Target, small ribosomal subunit protein bS6 from Anaplasmataceae: MPLYEFTFIAQQGLTQYELEGLVKGLSSLLTKNGAELLKYEYWGLLDFAYTIDKMNKGHYCMIYIKATPSSMDEFKRKVRLNEDVLRFLCLKKDKLPKGDSLMIQANQV

Starting antibody Fv, numbered sequentially along its heavy (H:) and light (L:) chains: VH: QVQLVQSGAEVKKPGASVKVSCKAFGYTFTNYYIHWVRQAPGQGLEWVGWINPNSGNTNYAQKFQGRVTMTRDTSISTAYMELSRLRSDDTAVYYCARMGPVKLSAIALGYWGQGTMVTVSS VL: DIQMTQSPSSVSASVGDRVTIACRASQSVKNFLNWYQQRPGKAPQLLIYAASRLHSGVPSRFSGSGSGTDFTLTINSLQPEDFATYYCQQTYSRPLTFGGGTKLEIK

Predicted structure:
């Protein structure tokens, strides 16, 4: 099954308790459709100055997903309906990273 | 420079309503939630709730549910908090606040308005 | 609701002293704990977020530590401008509750 890096931005008003619940819900949605959440990283409550949208501040999260293309398409469709997810980016990947991402390493200071 | 400027002091009778304004300067108003926090004289801080100025969505502490209404007017970058059926124990300074610049997962209130004194007396 | 208990409720200290203020949560808030300083007649100001991270412009004499339920704010050489009330706040779950405050009086 293909591997995907799925990054998303969640509503800035979510507490960590609620964000944990959101991630658990996404994991359950994936397993229900034969997919698997392999890795989760929380990148922070960030304010990126992107030029294309009004809402840049939010919880930036990354998950790695092992799924068929059809399971991934269904997952994306359901995530688009989730009011707590502002936007996402899904990239196909060749391998699962073994350690923390550069985002986590940069935030260690 | 981020600045939050609040409306002036108010004196109200029990049973009335009050509407406090908070005008935002120096940033894109719709990008950041506005939190409301109050402080009774000689007492500590109490979180009232927040509004998402982009959507208008709100969340209130259970204690205020049913008496507080938070709104905004994005055309003038202004948030409002209205508290109804006022009681003497609603006498407090009411602050609006915005998240400060933080890198990590902290909801942290780095920018505060000057406060609005609301006095409820018979 | 998560209750936040601060101790002591007040403390008197001299310039140059080291002061420690405690904050206890009724259940784990992990590291989602802020500290605010409020000078008389002023709005609160953020000092520390995420338990131990200094907000921009906060002097290095301030430090925060702890995780879970037990947290401390330390002022390592008390200055006259540190006369204020200090509040902790948890942001792990709603409502975003504050501690009752610790009033620091400079003798």
């Amino acid at each position: 099954m293909p591997l995907y890096e799925f990054t998303f931005i969640a509503q800035q008003g979510l507490t960590q308790y609620e964000l944990e619940g959101l991630v658990k819900g996404l994991s359950s949605l994936l397993t229900k459709n034969g997919a698997e959440l392999l890795k989760y990283e929380y990148w922070g409550l960030l304010d990126f100055a992107y030029t294309i949208d009004k809402m840049n501040k939010g919880h930036y999260c990354m998950i790695y997903i092992k799924a068929t293309p059809s399971s991934m398409d269904e997952f994306k469709r359901k995530v688009r309906l989730n009011e707590d997810v502002l936007r996402f980016l899904c990239l196909k990947k060749d391998k699962l990273p073994k350690g923390d991402s550069l985002m986590i390493q940069a935030n260690q200071v | 420079q981020v600045q939050l400027v609040q409306s002036g002091a108010e004196v109200k009778k029990p049973g009335a309503s009050v509407k406090v304004s908070c005008k935002a300067f120096g940033y894109t108003f719709t990008n950041y939630y506005i939190h409301w926090v109050r402080q009774a004289p000689g007492q500590g801080l109490e979180w009232v709730g927040w509004i998402n100025p982009n959507s208008g969505n709100t969340n209130y502490a259970q204690k205020f549910q049913g008496r507080v209404t938070m709104t905004r007017d994005t055309s003038i970058s202004t948030a409002y908090m209205e508290l109804s059926r006022l009681r003497s124990d609603d006498t407090a300074v009411y602050y609006c606040a915005r998240m400060g610049p933080v890198k990590l997962s902290a909801i942290a209130l780095g920018y505060w308005g000057q406060g609005t004194m609301v006095t409820v007396s018979s | 609701d998560i209750q936040m208990t601060q101790s002591p409720s007040s403390v008197s200290a001299s310039v140059g002293d080291r002061v420690t203020i405690a904050c206890r949560a009724s259940q784990s808030v992990k590291n989602f704990l802020n500290w605010y300083q409020q000078r008389p007649g002023k709005a609160p100001q953020l000092l520390i977020y995420a338990a131990s991270r200094l907000h921009s412009g906060v002097p290095s004499r301030f430090s925060g530590s702890g995780s879970g339920t037990d947290f401390t704010l330390t002022i390592n050489s008390l200055q006259p401008e540190d006369f204020a009330t200090y509040y902790c706040q948890q942001t792990y779950s709603r409502p975003l509750t504050f501690g009752g405050g610790t009033k620091l009086e400079i003798k």

All structures were computer models, and the effects on binding were predicted from them rather than measured.

## Trial 1: H:L104I

H:Leu104, in CDR-H3, lay against target Asn107. With H:L104I the modelled interface improved, and the variant became the parent sequence. Isoleucine kept that contact and also reached target Leu46, so its branching probably suited the nearby hydrophobic surface.

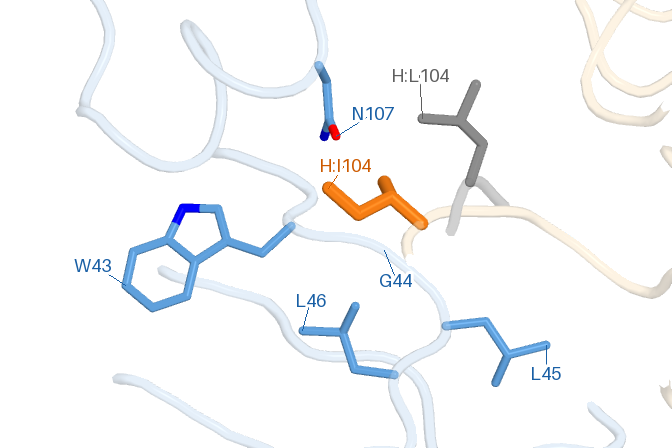
H:L104I near target Leu45, Leu46 and Asn107, with the old side chain gray, the new one orange and the target blue. Each close-up shows one of several predicted models, with close polar atoms joined by dashes; the text counts only contacts that most of the models share.

## Trial 2: H:Y33L/L:R53N

H:Tyr33, in CDR-H1, hydrogen-bonded to target Gln11 and Gln12 and covered Gly13, while L:Arg53, in CDR-L2, bonded to the backbone of target Asn107. The predicted effect of H:Y33L/L:R53N was negative. The variant could not be placed reliably on the target. Leucine lacks a hydroxyl and asparagine lacks arginine's reach, so either could have cost a hydrogen bond.

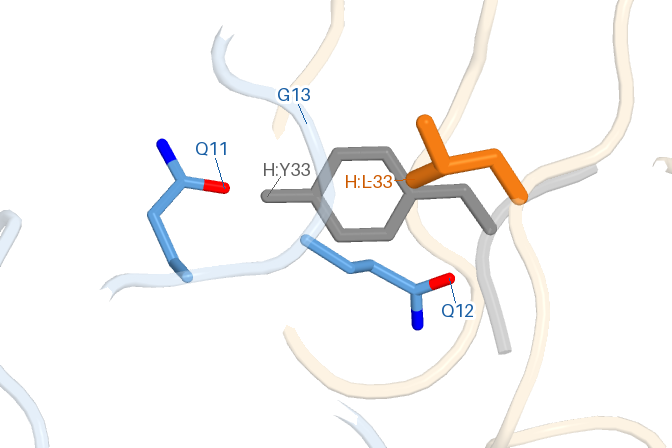
H:Y33L beside target Gln11, Gln12 and Gly13.

## Trial 3: H:I104T

H:I104T replaced the isoleucine touching target Leu46 and Asn107. This variant was expected to be a weaker binder. Threonine retained only the Asn107 contact, suggesting that nonpolar bulk was useful here as CDR-H3 then sat.

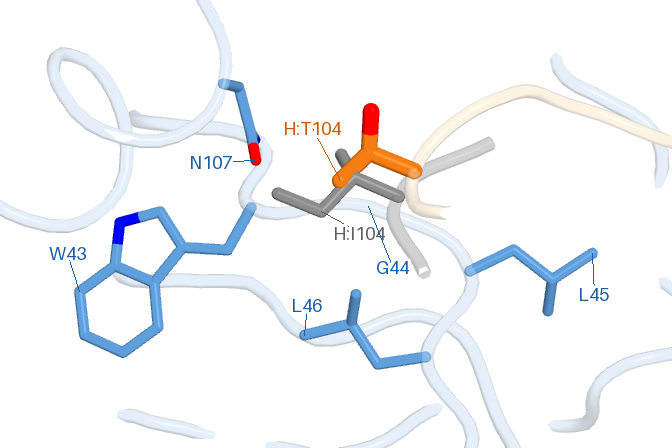
H:I104T near target Leu45, Leu46 and Asn107.

## Trial 4: H:Y32W/L:S93T

H:Tyr32, in CDR-H1, hydrogen-bonded to target Asp47 and leaned on Lys57; L:Ser93, in CDR-L3, grazed target Thr15 and Tyr17. The modelled interface deteriorated with H:Y32W/L:S93T. Tryptophan stayed against Lys57 but lost the Asp47 bond, a plausible cause, while threonine rested on Tyr17. Elsewhere, H:Trp50 gained contact with target Gly13, and H:Met99 lost contact with target Lys57.

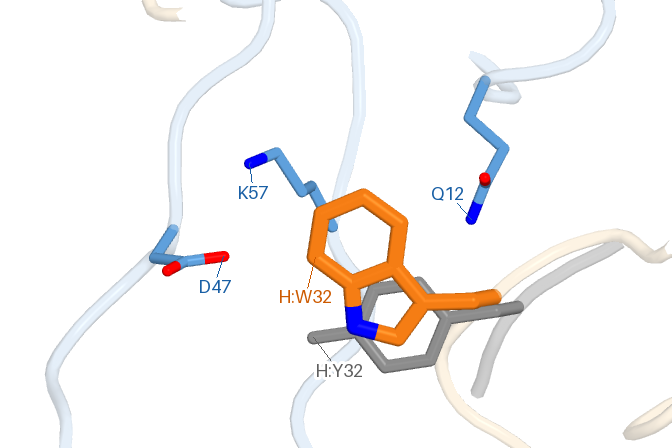
H:Y32W with target Gln12, Asp47 and Lys57.

## Trial 5: H:K103L

H:K103L removed a CDR-H3 lysine that only brushed target Leu45 and Leu46. The predicted effect was strongly negative. No dependable binding geometry emerged, and the lysine's faint contacts did not explain so large a loss.

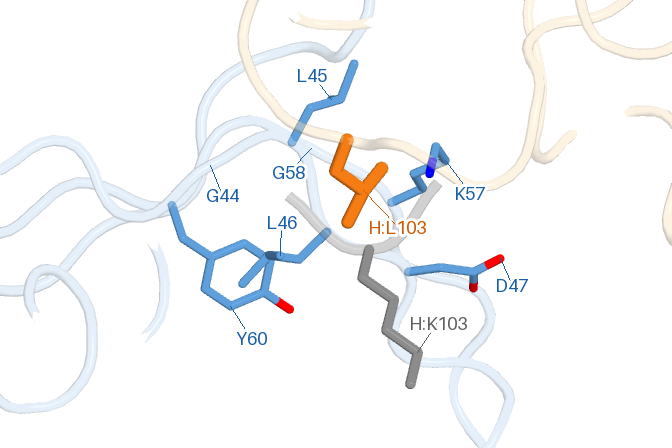
H:K103L overlaid on the parent pose, near target Leu45, Leu46 and Asp47.

## Trial 6: H:N31Y/H:W50Y

H:Asn31, in CDR-H1, made a backbone hydrogen bond to target Gln12, and H:Trp50, in CDR-H2, skimmed target Gly13. H:N31Y/H:W50Y left predicted binding about the same and was not kept. H:Tyr31 preserved the Gln12 bond, touched target Thr51, Lys54 and Asn56, and paired backbones with Asn56. H:Tyr50 bonded to the Gly13 backbone. These added contacts brought no evident net benefit.

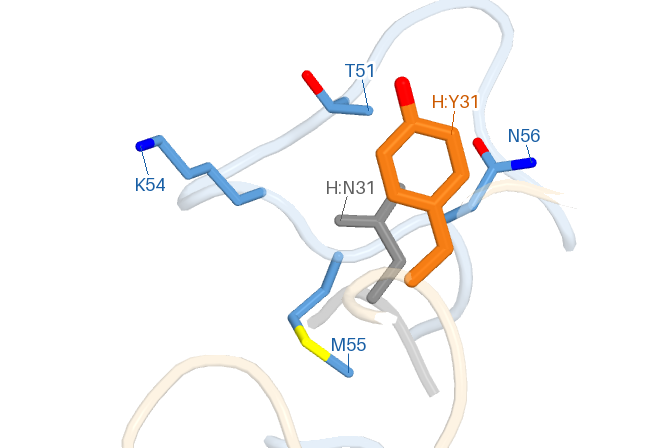
H:N31Y with target Thr51, Lys54, Met55 and Asn56.

## Trial 7: H:G100P/L:K30N

H:Gly100, in CDR-H3, scarcely met target Lys57, whereas L:Lys30, in CDR-L1, formed a salt bridge with target Glu20. The H:G100P/L:K30N variant was expected to be a much weaker binder. Its placement was uncertain. Proline may have distorted the loop, and neutral asparagine could not supply the charge pair.

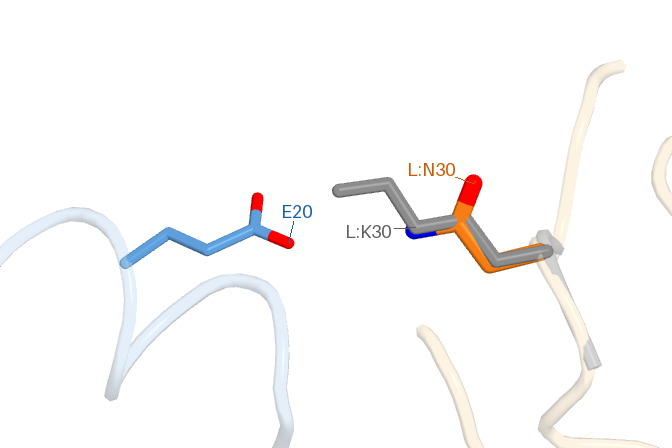
L:K30N overlaid on the parent pose, opposite target Glu20.

## Trial 8: L:F32T/L:R94Q

L:Phe32, in CDR-L1, rested on target Gln16, and L:Arg94, in CDR-L3, touched target Thr15 and formed a salt bridge with Glu18. L:F32T/L:R94Q had a negative predicted effect. Without a trustworthy model of the complex, lost aromatic surface and lost charge both remained possible causes.

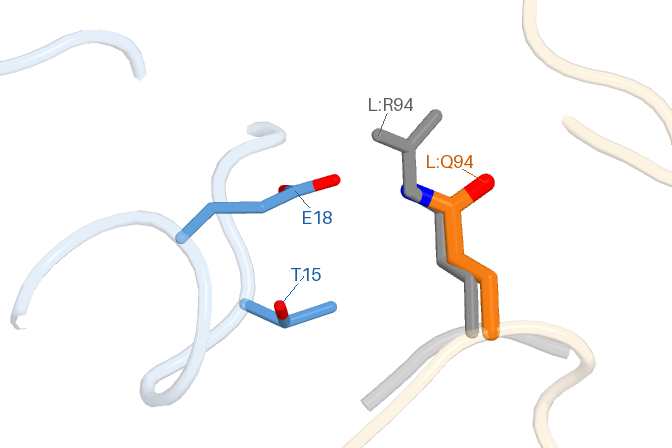
L:R94Q overlaid on the parent pose, beside target Thr15 and Glu18.

## Trial 9: H:V102G/H:A106G

H:V102G/H:A106G removed CDR-H3 side chains at positions that lightly touched target Lys57 and Leu45, respectively. The modelled interface improved greatly, and both substitutions entered the parent sequence.

The backbone of H:Gly102 hydrogen-bonded to target Asp47 and Lys57, and that of H:Gly106 to target Tyr42. H:Asn31 and H:Tyr32 also gained contact with target Asn56, the former including a bond between backbones. Glycine's small size and flexibility probably let the loop settle closer, although neither substitution was tested alone.

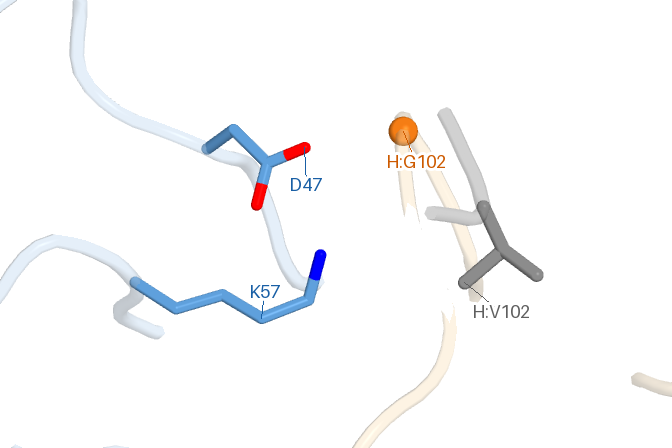
H:V102G with target Asp47 and Lys57.

## Trial 10: L:F32H/L:R53M

L:Phe32 now lay against target Gln16 and Tyr42, and L:Arg53 still bonded to the backbone of target Asn107. With L:F32H/L:R53M, a much weaker binder was expected. The complex could not be modelled with confidence. Histidine's smaller, polar ring may have fitted poorly, and methionine's side chain cannot donate a hydrogen bond.

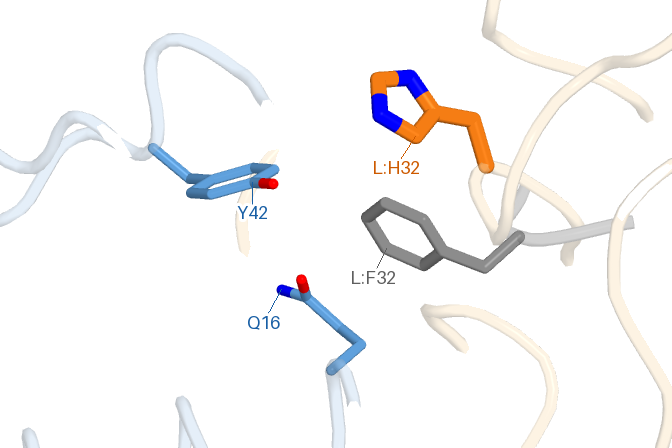
L:F32H beside target Gln16 and Tyr42.

## Trial 11: H:K103R/L:R53Y

H:Lys103 now touched target Leu46 and hydrogen-bonded to Asn107, whose backbone also accepted the bond from L:Arg53. The predicted effect of H:K103R/L:R53Y was strongly negative. No reliable arrangement was found. Keeping the positive charge at H:103 was not enough in this pair, perhaps because either new shape disturbed the contacts around Asn107.

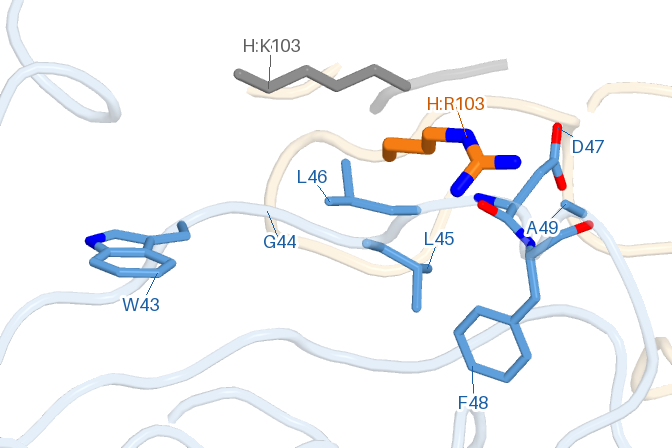
H:K103R overlaid on the parent pose, along target Trp43 to Ala49.

## Trial 12: H:G102F/L:R94L

H:Gly102 bonded through its backbone to target Asp47 and Lys57, and L:Arg94 paired with target Glu18. The modelled interface deteriorated sharply under H:G102F/L:R94L. New contacts could not be assigned, but phenylalanine may have crowded the loop, while leucine offered the glutamate no polar partner.

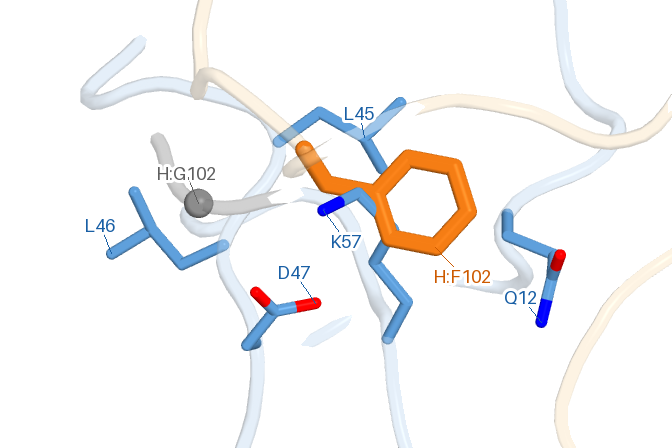
H:G102F overlaid on the parent pose, near target Leu45, Asp47 and Lys57.

## Trial 13: H:G100P/H:K103I

H:G100P/H:K103I replaced a glycine whose backbone now bonded to target Lys57, along with the lysine contacting target Leu46 and Asn107. The variant was expected to be a far weaker binder. Its position on the target was unresolved. Both proline at H:100 and an aliphatic residue at H:103 had appeared in earlier unfavorable variants, so either could have been responsible.

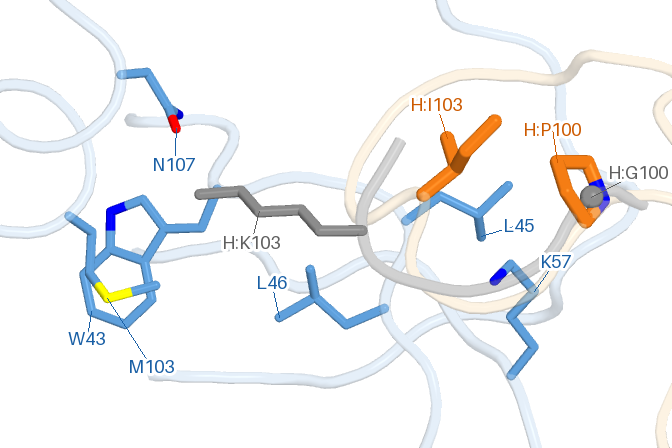
H:G100P/H:K103I overlaid on the parent pose, near target Leu46, Lys57 and Asn107.

## Trial 14: H:M99R/H:I104L

In CDR-H3, H:Met99 touched target Gln12, Leu45 and Lys57, while H:Ile104 now met Leu45 and Lys57 and paired backbones with Leu45. H:M99R/H:I104L had a large negative predicted effect. It gave no credible docked structure. Leucine had been accommodated in the starting design, so a bulky positive arginine beside target Lys57 seemed the likelier problem.

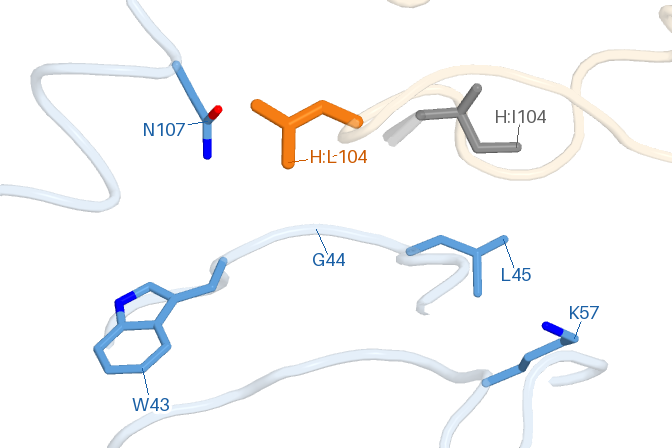
H:I104L near target Leu45, Lys57 and Asn107.

## Trial 15: H:I104N/L:R94N

H:I104N/L:R94N changed the isoleucine lying against target Leu45 and Lys57 and the arginine paired with target Glu18. The predicted effect was roughly neutral, and the parent sequence was retained. H:Asn104 kept the backbone bond to Leu45 and hydrogen-bonded to Lys57, while L:Asn94 hydrogen-bonded to Glu18. These polar contacts may have offset the lost packing and salt bridge.

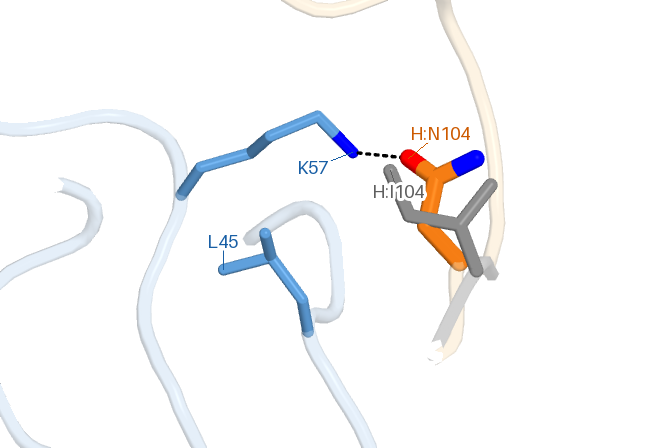
H:I104N with target Leu45 and Lys57.

## Trial 16: H:I107Y/L:F32T

H:Ile107, in CDR-H3, touched target Thr15, and L:Phe32 spanned target Gln16 and Tyr42. With H:I107Y/L:F32T the modelled interface deteriorated markedly.

Tyrosine added bonds to the backbone of target Gln12 and Leu14, and L:Arg94 reached Thr15, but threonine lost Tyr42. CDR-H1 also lost contacts with target Met55 and Asn56. The missing L:Phe32 ring, or a shift caused by the larger H:Tyr107, may have outweighed the gains.

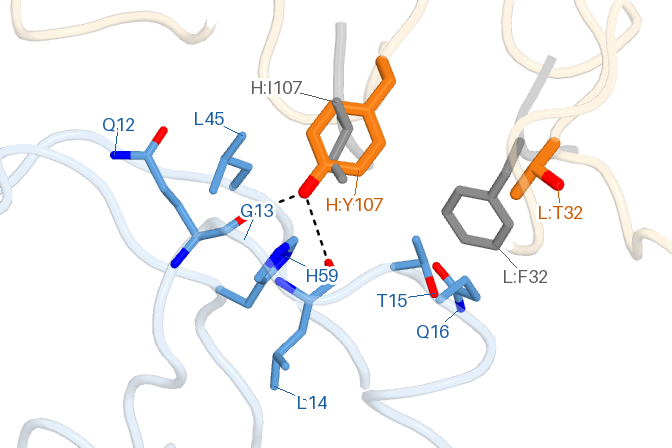
H:I107Y/L:F32T along target Gln12 to Gln16.

## Trial 17: H:Y33T/H:P101Y

H:Tyr33 bonded to target Gln11 and Gln12 and covered Gly13 and Met55; H:Pro101, in CDR-H3, hardly reached target Asp47 and Lys57. H:Y33T/H:P101Y was expected to give a much weaker binder. Threonine held only Gln12, H:Tyr101 remained peripheral, and H:Asn31 lost its backbone bond to target Asn56. The contacts pointed to the loss of H:Tyr33, though removing proline may also have loosened the loop.

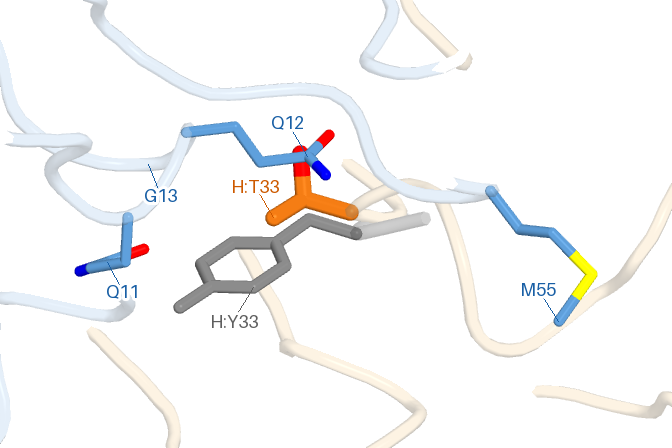
H:Y33T with target Gln11, Gln12, Gly13 and Met55.

## Trial 18: H:M99A/H:I104T

H:Met99 and H:Ile104 both lay against target Leu45 and Lys57, with the methionine also reaching Gln12. The predicted effect of H:M99A/H:I104T was positive, and both substitutions were kept.

Alanine touched only Lys57, threonine retained just the backbone bond to Leu45, and H:Ile107 lost contact with target Thr15. These losses did not explain the gain. Threonine had been unfavorable in trial 3, so the glycine-rich loop may have relied less on that side chain, or alanine may have relieved crowding.

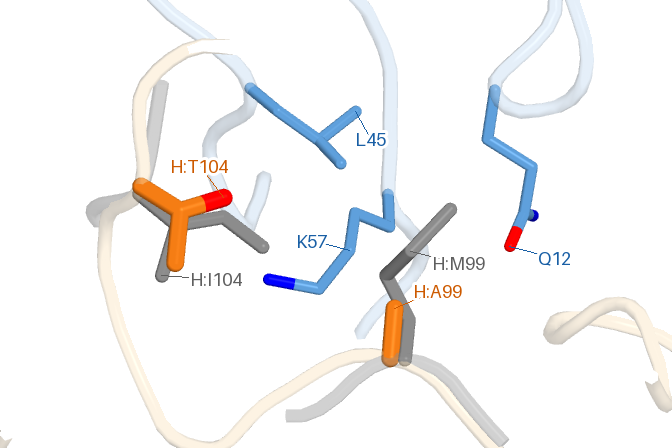
H:M99A/H:I104T near target Gln12, Leu45 and Lys57.

## What the predictions favored

The best design combined H:M99A/H:V102G/H:L104T/H:A106G and was expected to be a much stronger binder than the starting Fv.

Its sequence: VH: QVQLVQSGAEVKKPGASVKVSCKAFGYTFTNYYIHWVRQAPGQGLEWVGWINPNSGNTNYAQKFQGRVTMTRDTSISTAYMELSRLRSDDTAVYYCARAGPGKTSGIALGYWGQGTMVTVSS VL: DIQMTQSPSSVSASVGDRVTIACRASQSVKNFLNWYQQRPGKAPQLLIYAASRLHSGVPSRFSGSGSGTDFTLTINSLQPEDFATYYCQQTYSRPLTFGGGTKLEIK

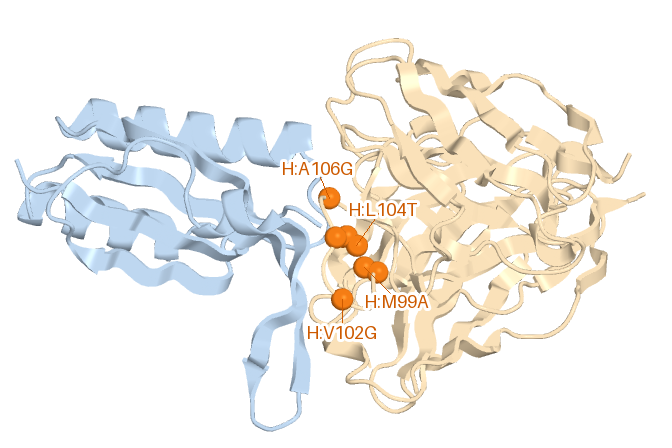
The final complex, with the target pale blue, the binder pale orange and side chains differing from the start as orange spheres.

The predictions favored a CDR-H3 with small residues whose backbone could bond to the target's strands: H:Gly102 to Lys57, H:Thr104 to Leu45 and H:Gly106 to Tyr42. The preferred side chain at H:104 appeared to depend on the surrounding loop, while every variant lacking H:Lys103 fared much worse.

Around that loop, they favored keeping aromatic residues: H:Tyr32 and H:Tyr33, with hydroxyls for target Asp47 and Gln11, and L:Phe32 against target Gln16 and Tyr42. L:Tyr92, never varied, contacted target Thr15 to Tyr17 and Glu20. Positive L:Lys30 and L:Arg94 complemented target Glu20 and Glu18, although asparagine at L:94 was tolerated in one pair, and L:Arg53 supplied a donor for the backbone of target Asn107.

Mostly on the evidence of paired substitutions, the predictions argued against arginine at H:99, proline at H:100, a large ring at H:102 or H:107, and smaller replacements for H:Tyr33 or L:Phe32.